# A nanobody against a TY-Chap domain, side chain by side chain

Let us begin with a tyrosine. It lay on a strand of our target, the TY-Chap central domain-containing protein from Actinomadura, with a leucine, several arginines and an acidic loop nearby. The structures and binding outcomes you will meet were all predictions, with no affinity measurement behind them.

The target: MSRETTVAYVEKILSSYLETDELVRDEEGDIPIRRGSALYYVRVGQREPYRVEVVSSVLSGVEESYELLRELNEINSGIYGIQAYHRKGRVIFSADMLAESLQAEELERACALISGCADKYDDELQAKFGGRKTFEDAE

The starting nanobody: EVQLVESGGGLVQPGRSLTLSCAASGSITITYRVGWYRQAPGKQRELVAAILSDSTNYADSVKGRFTISRDNAKNSIYLQMNSLRPEDTALYYCARQHALHDDPIYWGQGTQVTVSS

That tyrosine was Tyr41, counting sequentially along the chain, as we also will for the nanobody in place of antibody numbering. Every change was in the nanobody, and each mutant was compared with its parent, the best design up to that point.

## CDR1 and CDR2: the acidic loop and Arg34

We start in CDR1 with Tyr32Arg, which ranked lower. The tyrosine had rested against the target's Asp26 and Glu27 and hydrogen-bonded to the Glu27 backbone, while the mutant had no reliable placement. Arginine might seem natural beside acids, but charge apparently could not replace the ring's fit.

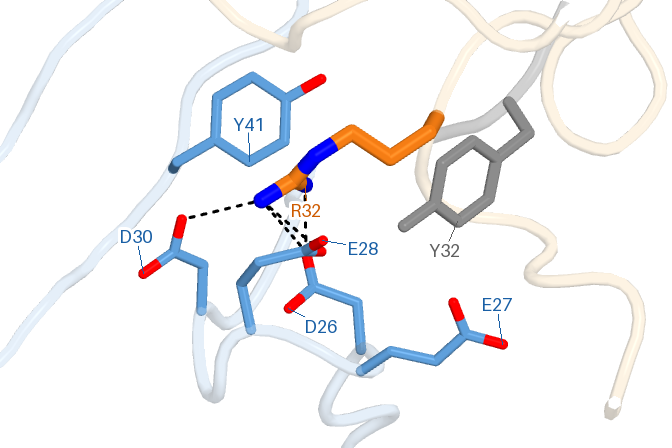
Tyr32Arg, with the old side chain in gray, the new one in orange, and target residues including Asp26 and Glu27 in blue. In every panel, a dashed line is a polar contact in that particular model; only those that persist from model to model count as bonds in the text.

In CDR2, Asp54Trp brought a predicted loss. The aspartate had only grazed the target's Arg34, and the mutant's position was uncertain, so the contacts explained little.

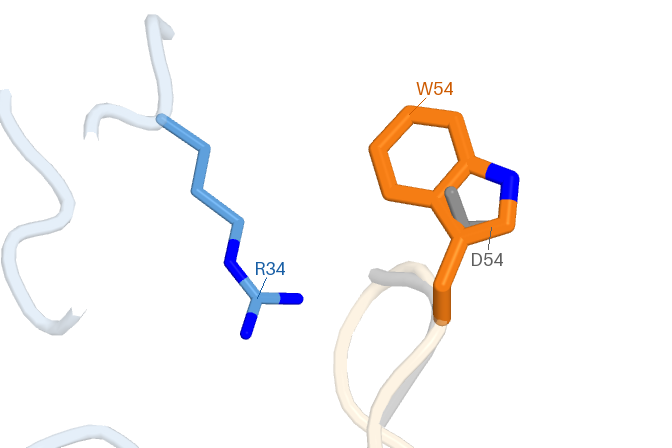
Asp54Trp, laid onto the parent's pose beside the target's Arg34.

With Thr29Asn in CDR1, predicted affinity rose. Threonine had made no lasting contact, whereas asparagine hydrogen-bonded to the backbone of the target's Arg25, probably because its amide reached farther. The nanobody's Ser53 also settled against the target's Arg34. This mutant became the parent.

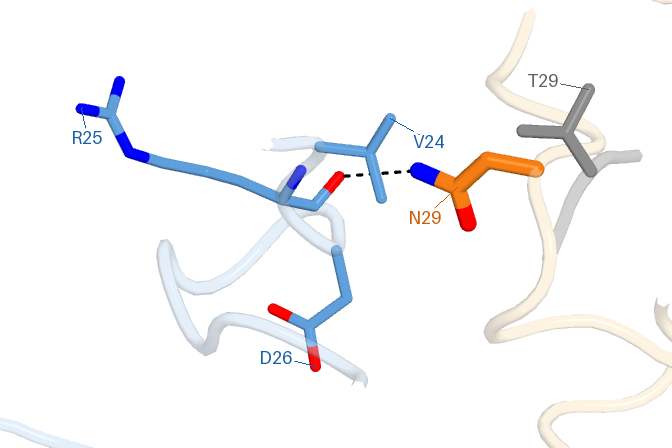
Thr29Asn with the target's Val24, Arg25 and Asp26.

## CDR3 and CDR2 against the strands

Leu100Trp, in CDR3, ranked far lower. Leucine had nestled against the target's Leu39, Tyr40, Tyr41 and Ser57, and no convincing complex emerged with tryptophan. Both side chains are hydrophobic, so the likely difficulty was fitting a broad, rigid ring into a space suited to leucine.

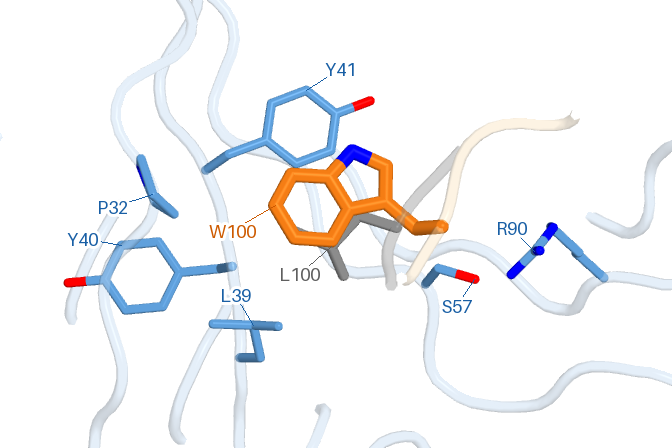
Leu100Trp with the target's Leu39, Tyr40, Tyr41 and Ser57.

Next door, Ala99Tyr was predicted to be severely damaging. Alanine had hydrogen-bonded through its backbone to the target's Arg90, and the mutant could not be placed with confidence. A backbone bond needs a close approach, which a bulky side chain may have prevented.

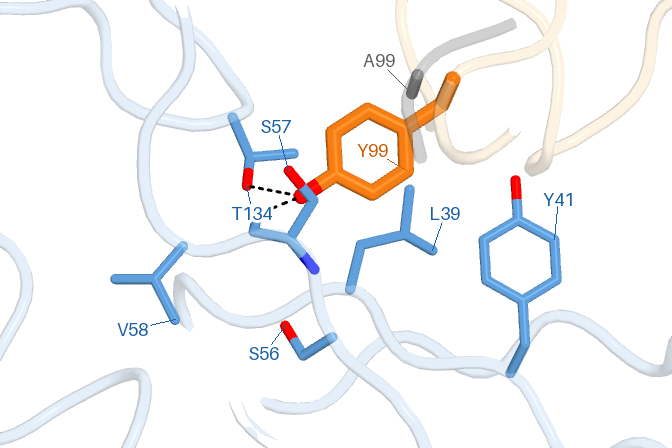
Ala99Tyr with target residues including Leu39, Tyr41, Ser57 and Thr134.

Back in CDR2, predicted affinity fell steeply with Ser53Glu. In the parent, serine had hydrogen-bonded to the target's Arg34 and lain against both it and Phe135. Glutamate could in principle have paired with that arginine, but no dependable arrangement appeared. Perhaps the space admitted only a short polar group.

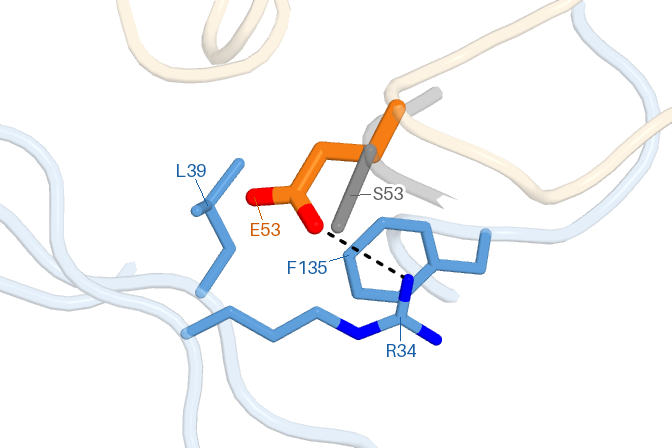
Ser53Glu with the target's Arg34, Leu39 and Phe135.

Leu100Val, in CDR3, gave a large predicted loss. Leucine's packing on the target's Leu39, Tyr40, Tyr41 and Ser57 gave way to an ill-defined complex. Valine, shorter and branched nearer the backbone, probably fell short of that surface. Taken with tryptophan, it suggested a need for leucine's particular size and shape.

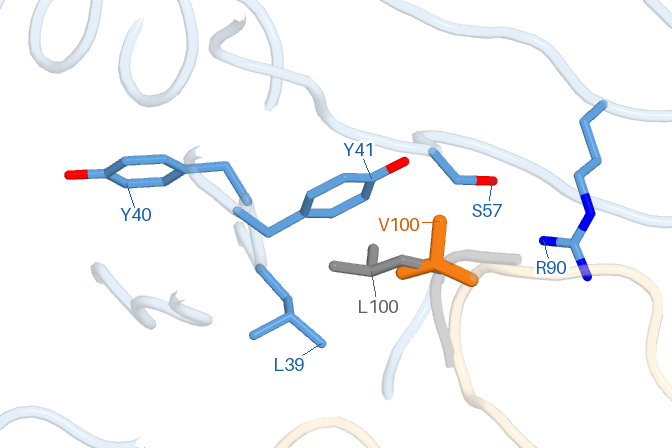
Leu100Val with the target's Leu39, Tyr40, Tyr41 and Ser57.

The CDR2 mutant Asp54Met ranked far below the parent. It found no trustworthy position, and the aspartate's glancing contact with the target's Arg34 hardly accounted for that. Since both hydrophobic replacements had lost ground, aspartate may have supported the loop's turn or offered a useful charge near the arginine.

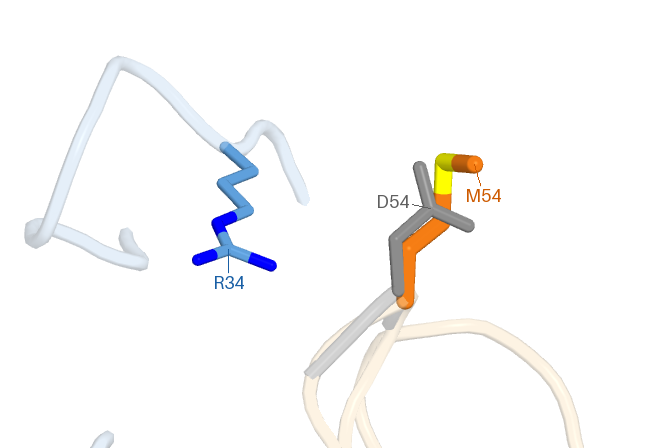
Asp54Met, overlaid on the parent's pose near the target's Arg34.

## Around the target's Asp26 and Thr134

Thr31Phe, in CDR1, sent predicted affinity sharply down. Threonine had sat against the target's Asp26 and Pro32, while phenylalanine left the docking unresolved. There was plausibly too little room for a ring so close to the proline.

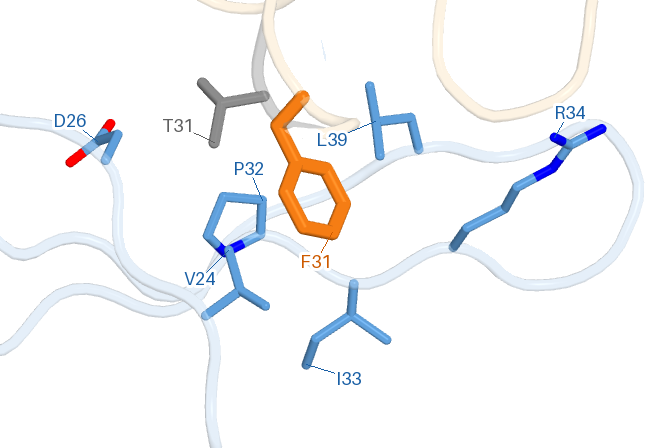
Thr31Phe with target residues including Asp26, Pro32 and Arg34.

For His98Tyr, in CDR3, the predicted loss was large. Histidine had hydrogen-bonded to the target's Asp26, and the mutant yielded no credible binding geometry. Tyrosine can also donate a hydrogen bond, but its hydroxyl lies farther out and may have overshot the aspartate.

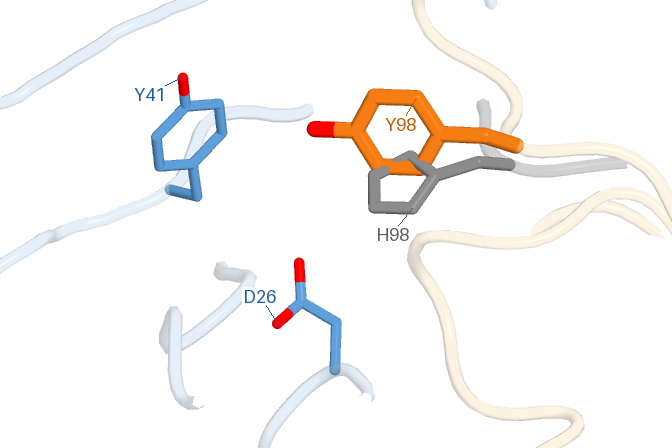
His98Tyr, superimposed on the parent's pose with the target's Asp26 and Tyr41.

Arg33Gln, in CDR1, ranked lower. Arginine had hydrogen-bonded to the backbone of the target's Thr134, whereas glutamine, presumably too short, held no steady contact. The nanobody's Leu52 also lost its packing on Thr134, and a new hydrogen bond from its His101 to the target's Tyr41 evidently did not compensate.

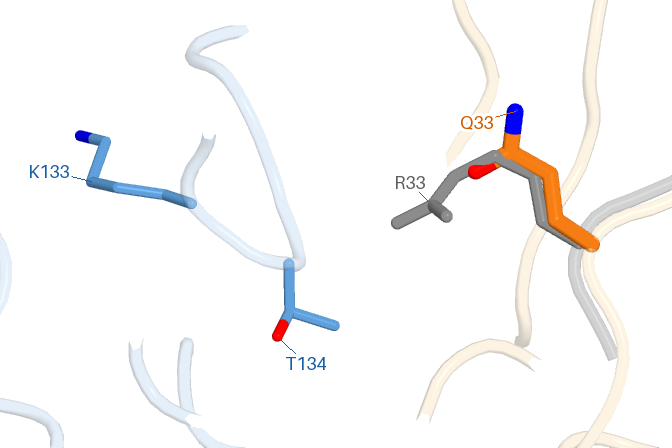
Arg33Gln with the target's Lys133 and Thr134.

His101Lys, in CDR3, produced a large predicted gain. Histidine had leaned on the target's Tyr41 and bonded through its backbone to Arg90. Lysine kept those contacts and added salt bridges to the target's Asp26, Glu28 and Asp30. Its flexible chain put a positive charge among the acids, which apparently outweighed repulsion from the target's nearby Arg43.

Elsewhere, the nanobody's Asp102 gained a salt bridge with the target's Arg90, and its Asn57 a hydrogen bond to the Phe135 backbone. The target's Glu27 lost its bond to Ser27 and its packing with Tyr32, and Phe135 lost touch with Ser53. This mutant, still carrying Asn29, became the parent.

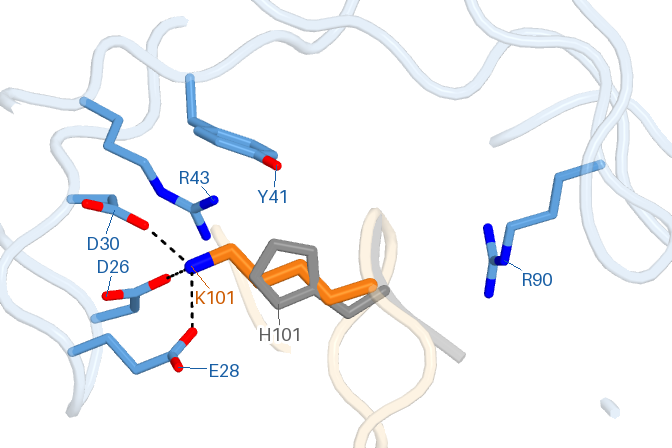
His101Lys with the target's Asp26, Glu28, Asp30, Tyr41, Arg43 and Arg90.

## The target's Phe135, Pro32 and acidic cluster

Leu52Arg, in CDR2, was predicted to be highly damaging. Leucine had covered the target's Leu39, Thr134 and Phe135, and the mutant had no well-defined fit. Burying a charge on this largely nonpolar patch was probably costly, even with acidic residues nearby.

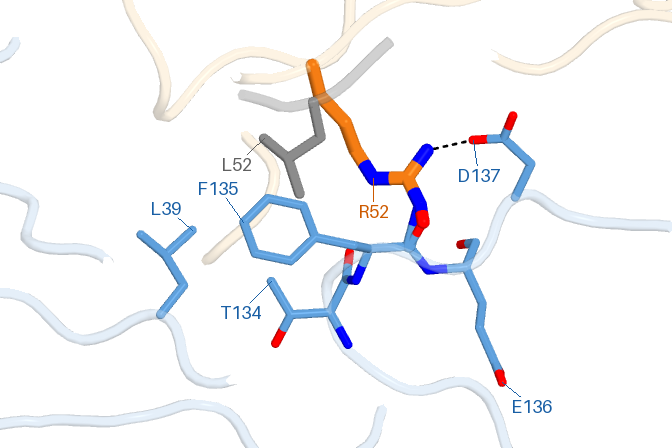
Leu52Arg with the target's Leu39, Thr134, Phe135, Glu136 and Asp137.

With Lys101Phe in CDR3, predicted affinity fell a long way. Lysine had bridged to the target's Asp26, Glu28 and Asp30, while the mutant's placement remained doubtful. A phenyl ring might have suited the target's Tyr41, but it had no charge to offer those acids.

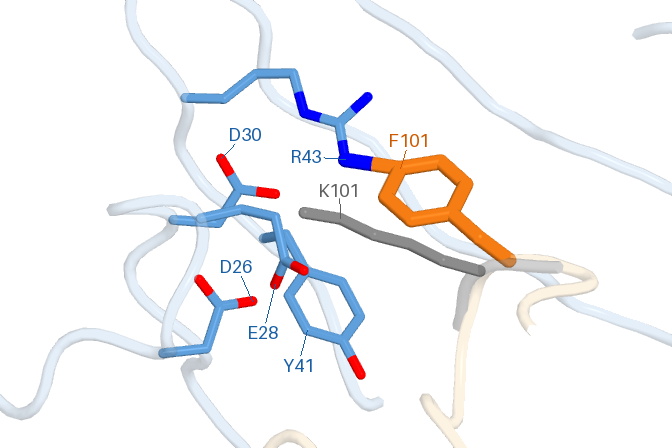
Lys101Phe with the target's Asp26, Glu28, Asp30, Tyr41 and Arg43.

Thr31Ala, in CDR1, ranked higher. Threonine had touched the target's Asp26 and Pro32, and alanine kept only Pro32. Meanwhile, the target's Glu27 regained its hydrogen bond with the nanobody's Ser27 backbone and its packing with Tyr32. A smaller side chain seemingly let the neighbors settle, consistent with the loss for phenylalanine here. This became the new parent.

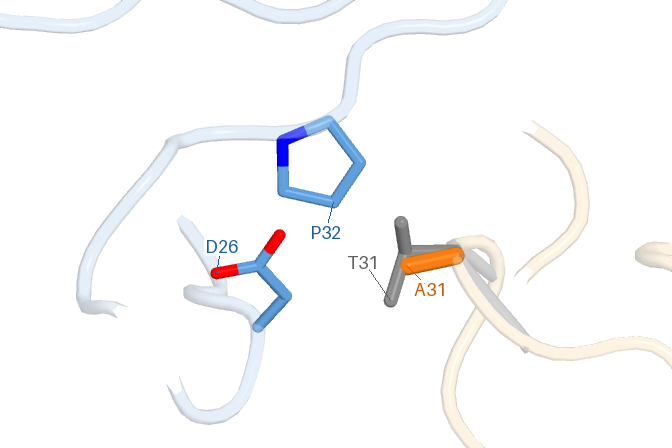
Thr31Ala with the target's Asp26 and Pro32.

Lys101Asn, in CDR3, ranked much lower. Asparagine kept the backbone bond to the target's Arg90 but lost the salt bridges and the packing on Tyr41. The nanobody's Ala31 and His98 picked up contacts with that tyrosine, while its Ile30, Leu52 and Ser53 each shed some packing. Polarity alone appeared no substitute for lysine's reach and charge, and the parent stood.

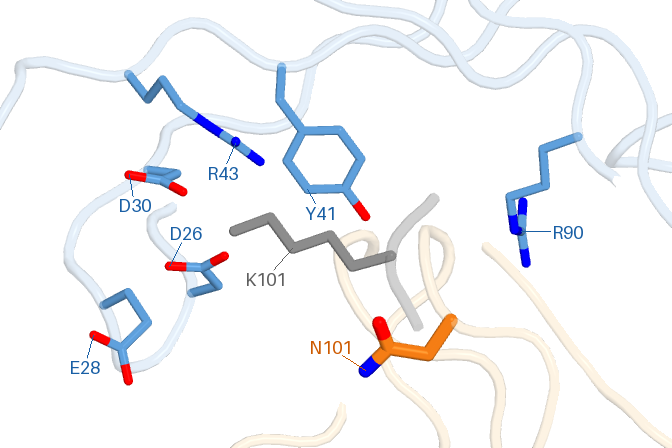
Lys101Asn with the target's Asp26, Glu28, Asp30, Tyr41 and Arg90.

## The whole interface

The best design carried Thr29Asn, Thr31Ala and His101Lys. It ranked far higher than the start, and its interface was predicted with confidence.

Its sequence: EVQLVESGGGLVQPGRSLTLSCAASGSINIAYRVGWYRQAPGKQRELVAAILSDSTNYADSVKGRFTISRDNAKNSIYLQMNSLRPEDTALYYCARQHALKDDPIYWGQGTQVTVSS

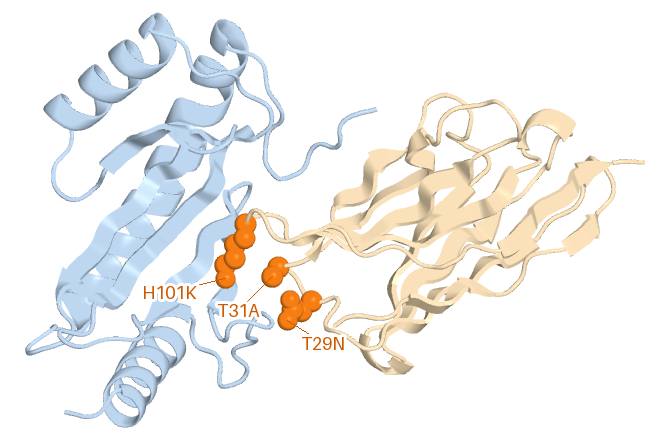
The final complex, with the target in pale blue, the nanobody in pale orange and the side chains that differ from the start as orange spheres.

So what did this target want from a binder? In CDR3, the predictions favored a long, positive lysine at 101, reaching past the target's Tyr41 to Asp26, Glu28 and Asp30. Beside it they preferred leucine at 100 to fit the strand surface, a small alanine at 99, and histidine at 98 to bond with the target's Asp26.

In CDR1, they favored side chains that hydrogen-bonded to the target's backbone, namely Asn29, Tyr32 and Arg33, with a small residue at 31 against the target's Pro32. In CDR2, they preferred a hydrophobic leucine at 52, a short polar serine at 53 and, for less clear reasons, aspartate at 54.

The predictions argued against bulky rings at 31 and 99, resizing Leu100, hydrophobic replacements at 54 and neutral side chains at 101. They also disfavored new charges at 32, 52 and 53, where an opposite charge nearby did not appear to make up for disturbing a side chain that already fitted.